Designing a nanobody against a Sphingorhabdus peptidoglycan endopeptidase

How do you grip a largely helical surface where greasy side chains lie among charged and polar ones? A binder must shelter the former from water without leaving the latter short of partners. Our target is a peptidoglycan endopeptidase from Sphingorhabdus, possibly just one domain of it, and our binder is a 118-residue nanobody. Every structure and outcome here is a computed prediction, untested by experiment.

Target: MTADLIAFRANAQLNTPFRFRGRTPGVALDCVGLVLTALGPIAETTVDCPSYSLRGDFRSVILSCFGKLPFLLLHEGETGCDGDIILAAAGPSQLHLMVAANSGWVHAHAGLGRVVFTPIWPGWPIIHRWRFIGD

Starting nanobody: EVQLVESGGGLVQPGGSLRLSCAASDYTGDFDIMGWYRQAPGKGREFVAAIISDGTANYADSVKGRFTISRDNSKNTVYLQMNSLRAEDTAVYYCAAESKSNRDYVYWGQGTQVTVSS

Predicted starting complex, target first:
């Protein structure tokens, strides 16, 4: 149910314009904004990371915030499912968040200027993968 | 309880048009996100289009430019105008909606068959 909700909300944002620090569903999102939108009420009541986690090397802050939520941290090699949240290293000091949906990845793509669906993993090292296990 | 009921499916020739409708029964609240998904035989459910309460619409790349989603908030109804239909659009089309008051739940319709065939 909730994994379906996460994927449902992410899909609803396809083609939303990209904006750095964008947090407005349907209007402008960055990669953090997309994930917060997909989490919906889960993020609204619990997570206070968005304004702090957008700058520099904020990996530990993201991990701490997700550690407060009912997510299972997946090990390398485990089978993925729709609704999973992925943190990847898209480049030197560049972190990127994505949502698993439709047997692929929905994410806010700065280069393409919008939220896109990527059917094939782009080859970035995965730092963490989380699965929502709460209800 | 709330049920979403799709209508407007059917058989159409390639290049033809159909208009799908989805109305909520026995619901007086507001929906935040309304949308359409489809599922072809042997495939997973695929996102088609979504529209939020302010009228902003988003589409899958496969239907952009051919399909138009719209909604009538006074009737809690969402529509999908499908133009320039192709064989690959053949699927069961499902309506989905997220309530503003119960955001822990997505309501799904039972589906309506769209078949594009000569």

Numbering runs sequentially along each chain, with no antibody scheme. Every change is to the binder, and each trial is compared with the baseline, the best design so far. We begin with a nanobody that cannot be placed on the target with confidence.

1. Tighter or looser binding after Y59->V + E98->R + R103->Y + V106->I? Prediction: looser. CDR2 loses an aromatic ring, while CDR3 has one charge reversed and another removed. Neither design has a trustworthy placement, so contacts cannot explain the loss, and we keep the starting sequence.

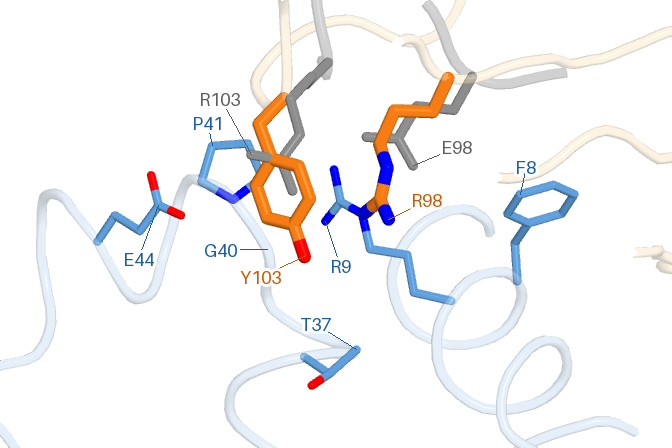
R103->Y and E98->R with target F8, R9, P41 and E44; in close-ups, old side chains are gray, new ones orange and target residues blue. Throughout, dashed lines are the polar contacts of just the one model drawn; a bond that most other predictions lack is treated as absent in the text.

2. How does binding shift, if at all, with A96->M? Prediction: it shifts downward. A small CDR3 side chain becomes long and flexible. Perhaps there is little room here, but without a reliable pose that is a guess. Alanine stays.

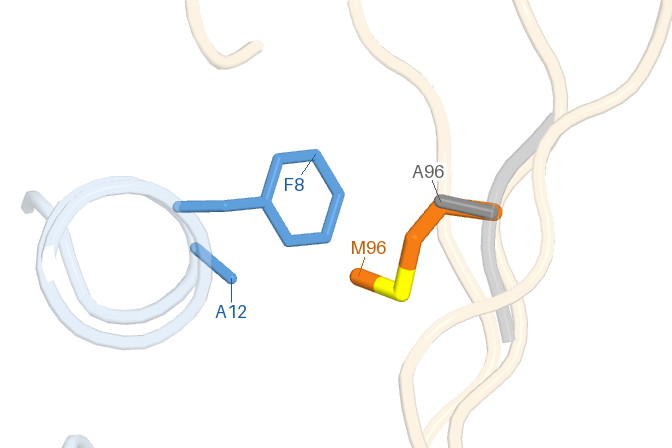
A96->M with target F8 and A12, the old binder laid onto the new pose.

3. Before we order I52->F, does it hurt binding? Prediction: no, it is essentially neutral. Trading a branched hydrophobic side chain for an aromatic one in CDR2 leaves the nanobody just as hard to place, and the baseline stands.

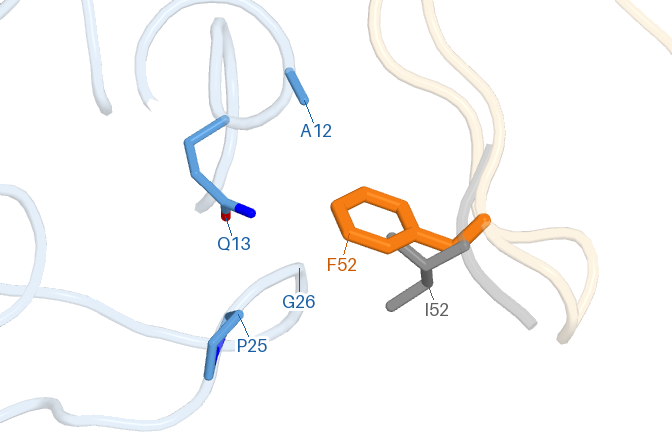
I52->F with target A12, Q13, P25 and G26.

4. If T56->M + A96->D + Y105->S + V106->I were the only differences, would binding remain the same? Prediction: no, it would decrease. Aspartate is costly to bury, and serine offers far less surface than tyrosine, but no dependable pose tells us whether either matters. We keep none of these.

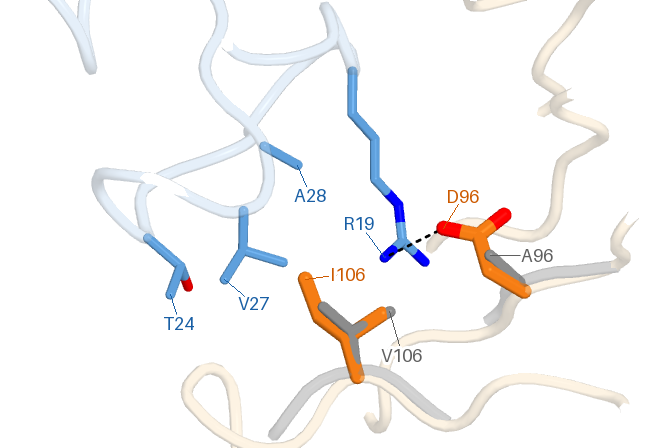
V106->I and A96->D with target R19, T24, V27 and A28, the old binder laid onto the new pose.

5. What does A50->S + Y59->F + A96->K + V106->L do to binding? Prediction: it impairs it. The pose remains uncertain, and the set is dropped. Notice that every larger replacement for binder A96 so far has come with a loss, though only methionine was tried alone.

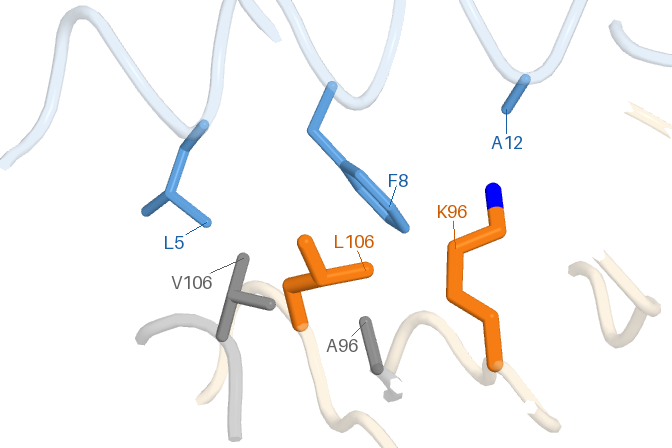
V106->L and A96->K with target L5, F8 and A12.

6. Tighter or looser after T56->H? Prediction: looser. A small hydroxyl-bearing side chain in CDR2 gives way to a polar ring. We have no credible contacts to supply a reason, and threonine stays.

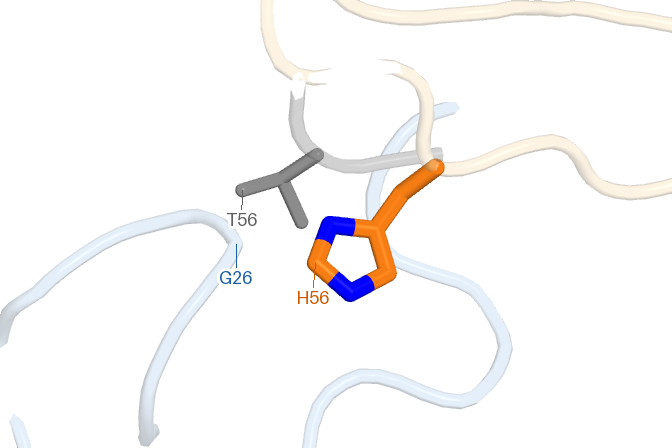
T56->H with target G26.

7. Which way does binding move with A50->L + Y59->M + D104->I + Y105->L? Prediction: downward. All the new CDR2 and CDR3 side chains are hydrophobic, yet no convincing pose emerges. Adding grease is evidently not enough, and the baseline holds.

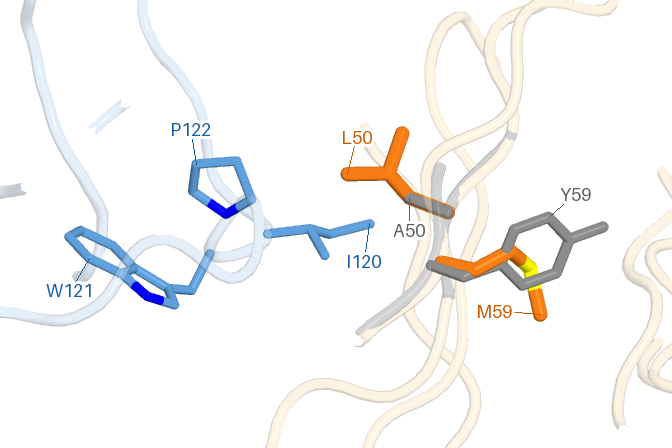
A50->L and Y59->M with target I120, W121 and P122, the old binder laid onto the new pose.

8. Would ordering Y59->W cost us any binding? Prediction: no, it is about neutral. A larger aromatic ring in CDR2 does nothing to settle the placement, so we keep tyrosine.

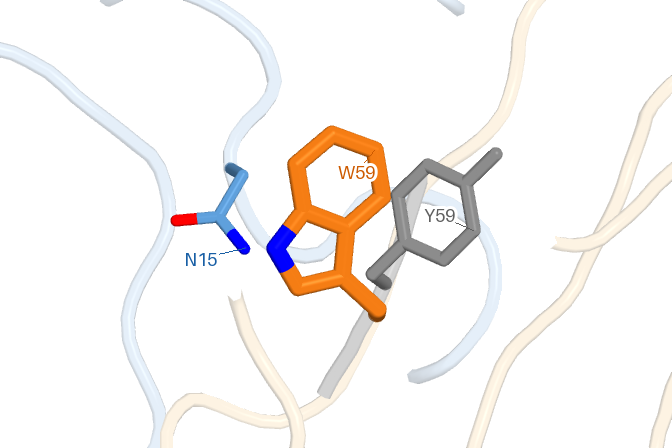
Y59->W with target N15.

9. With V106->L as the only difference, would binding stay the same? Prediction: no, it would increase greatly. A credible pose appears, with this CDR3 leucine resting against target D4, L5 and F8 on one face of a helix. Leucine reaches farther than valine, and plausibly fills the space beside the hydrophobic L5 and F8.

Why, then, did trial 5 lose with the same leucine? Its companions presumably cancelled the benefit, perhaps chiefly the lysine at binder position 96. Isoleucine at 106 appeared only in mixed sets, so we cannot judge it separately. L106 enters the baseline.

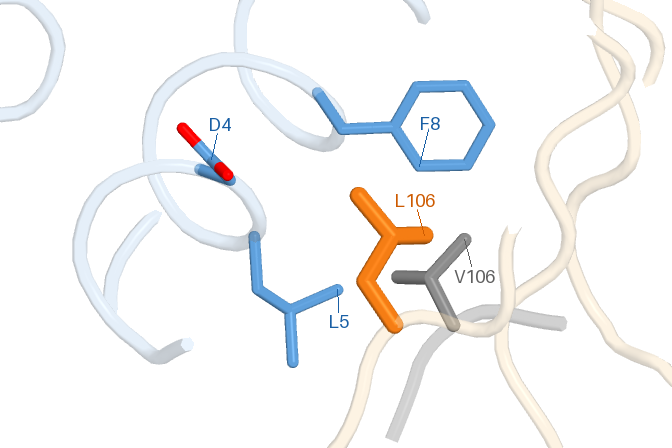
V106->L with target D4, L5 and F8.

10. What does T56->I do to binding? Prediction: it leaves it about unchanged. The CDR2 threonine has no lasting contact with the target, whereas isoleucine leans on the target's loop residue G26. A glycine offers little surface to bury, which may be why the new contact earns so little. The change is not adopted.

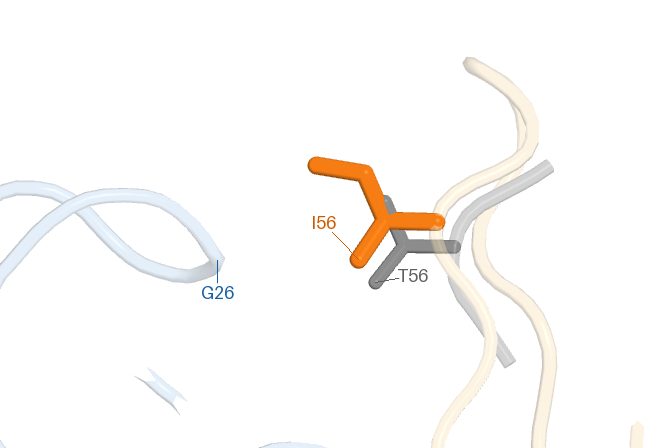
T56->I with target G26.

11. Tighter or looser after I52->L + T56->I + D104->S + Y105->K? Prediction: tighter. In CDR2, L52 grazes target A12 and Q13 as isoleucine did, and I56 again meets target G26. In CDR3, D104 only brushed target T2, L5 and P41, whereas S104 makes a backbone hydrogen bond to T2. Binder Y105 skimmed target M1 and L5, and K105 skims just L5. The binder's framework W108 also gains a hydrogen bond to target D4.

CDR3 may now sit better against the start of the helix, but no single change can claim the credit. All four are carried forward.

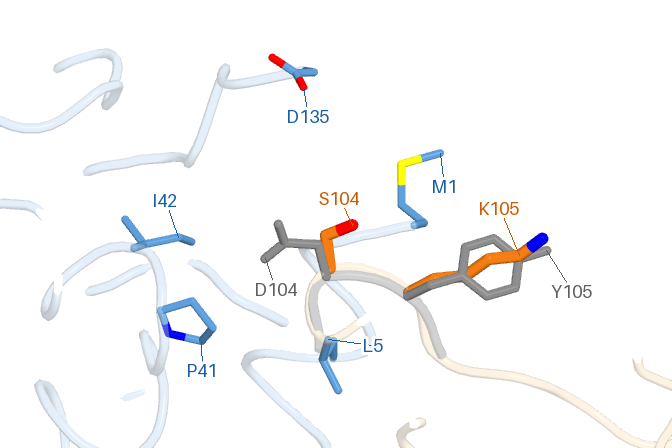
D104->S and Y105->K with target M1, L5, P41, I42 and D135.

12. How does binding shift with G35->A + L52->S + N58->M + Y59->F? Prediction: sharply downward, and the pose is no longer reliable. In the baseline, binder N58 lies against target A12 and L14 and hydrogen-bonds to their backbone, which methionine's side chain cannot do in the same way. The others touch only lightly: binder G35 at target F8, L52 at target A12 and Q13, and Y59 at target L14 and N15. Losing the amide is a plausible cause, though it is not isolated. We discard the set.

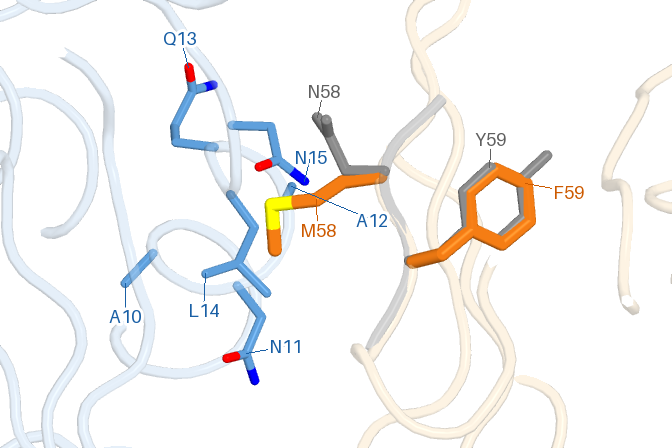
N58->M and Y59->F with target residues A10 through N15, the variant laid onto the earlier design's pose.

13. Before we order M34->R + D54->S + N102->D + S104->D, do they hurt binding? Prediction: no, they are essentially neutral. Binder position 34 grazes target F8 either way, and positions 54 and 102 stay without steady contact. Restoring aspartate at 104 trades the hydrogen bond to target T2 for glancing contacts with target T2, L5 and D135. Binder W108 loses its bond to target D4, while binder K64 settles against target N15. So the bonds gained in trial 11 seem dispensable, or their loss is offset here. The baseline stays.

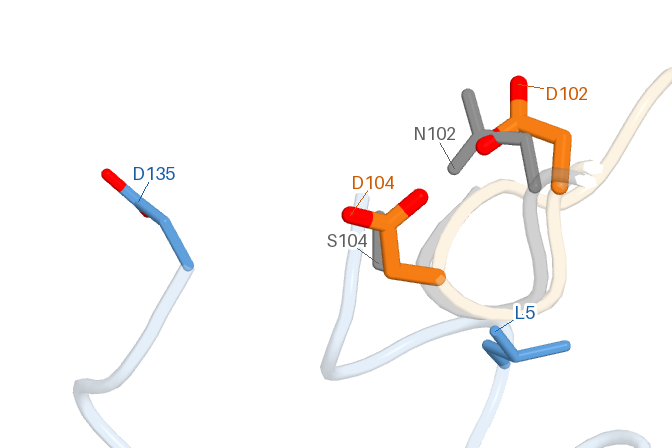
S104->D and N102->D with target L5 and D135.

14. Would binding remain the same with M34->F + G35->S + I56->L + Y59->K? Prediction: no, it would decrease. In CDR1, position 34 loses its faint touch on target F8, while S35 presses closer to that ring than glycine did. In CDR2, L56 keeps the contact with target G26, and K59 makes a backbone hydrogen bond to target N15, which tyrosine only grazed.

Elsewhere, binder D61 gains a salt bridge with target R114, and binder E98 meets target F8. However, binder I33 comes away from target R9, and the W108 bond to target D4 goes. A polar serine beside F8 may disturb the fit, but these changes cannot be separated, and none is kept.

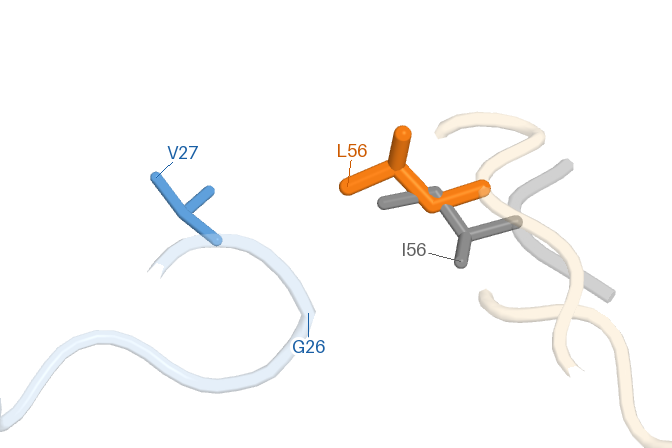
I56->L with target G26 and V27.

15. What does K105->R do to binding? Prediction: essentially nothing. Both side chains are long and positive, and both merely skim target L5, so arginine seems to find no partner that lysine lacks. Lysine stays.

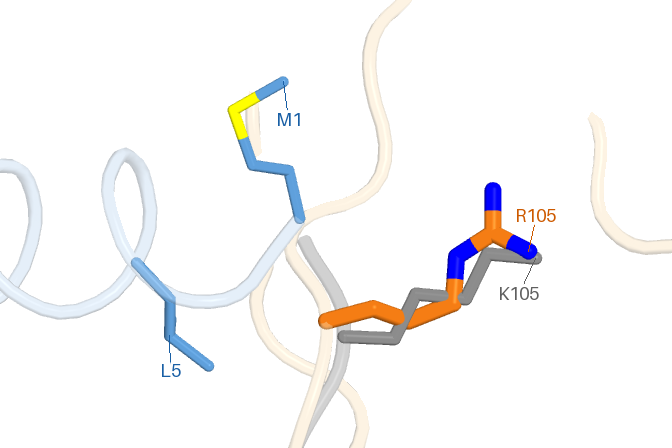
K105->R with target M1 and L5.

16. Tighter or looser after S104->P? Prediction: neither, really. Proline, which has no backbone NH, gives up the hydrogen bond to target T2 and lightly touches target L5 and R9. Binder R103 loses its backbone bond to target R9 and its contact with target P41, but also escapes R9's like charge. The binder's D61 pairs with target R114, and its E98 reaches target F8. Gains and losses may simply balance, and serine stays.

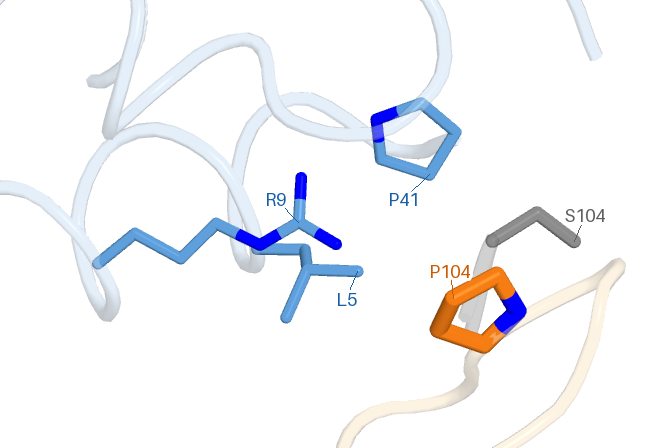
S104->P with target L5, R9 and P41.

17. Which way does binding move with I33->F + A50->I + A96->V + S104->Y? Prediction: steeply downward, with no trustworthy pose left. In the baseline, binder I33 lies against target F8, R9 and A12, binder A50 against target A12, and binder A96 against target F8, while S104 bonds to target T2. Every replacement is bulkier, so crowding against the helix is a reasonable inference, though we cannot single out a culprit. The set is rejected.

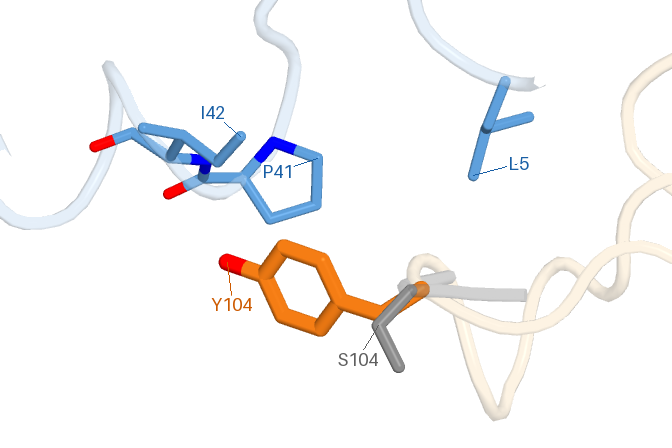
S104->Y with target L5, P41 and I42, the variant laid onto the earlier design's pose.

The best design overall comes from trial 11 and carries I52->L + T56->I + D104->S + Y105->K + V106->L. It is predicted to bind far better than the start, with moderate confidence in its interface.

Final nanobody: EVQLVESGGGLVQPGGSLRLSCAASDYTGDFDIMGWYRQAPGKGREFVAAILSDGIANYADSVKGRFTISRDNSKNTVYLQMNSLRAEDTAVYYCAAESKSNRSKLYWGQGTQVTVSS

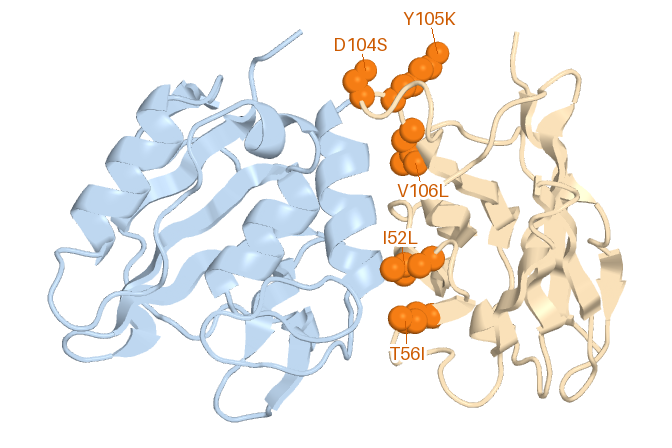
The whole final complex, with the target pale blue, the binder pale orange and side chains that differ from the start as orange spheres.

So what does this target want? The predictions favor close hydrophobic cover for its helical L5, F8 and A12. The clearest evidence is for leucine at binder position 106, joined by isoleucine at 33 and small alanines at 50 and 96. From the binder's framework, Y37 covers target F8 and hydrogen-bonds to target N11, while F47 rests on target N11 and L14.

Around that core, the modelled interface uses matched polar groups: binder N58 for the backbone of target A12 and L14, binder E98 for a salt bridge with target R9, and binder W108 for target D4. Binder positions 104 and 105 look more forgiving, accepting serine or proline at the former and lysine or arginine at the latter.

The predictions argue against enlarging binder A96. More tentatively, since the evidence comes from mixed sets, they discourage replacing binder G35, A50 or N58, or adding bulk at several positions facing the helix at once.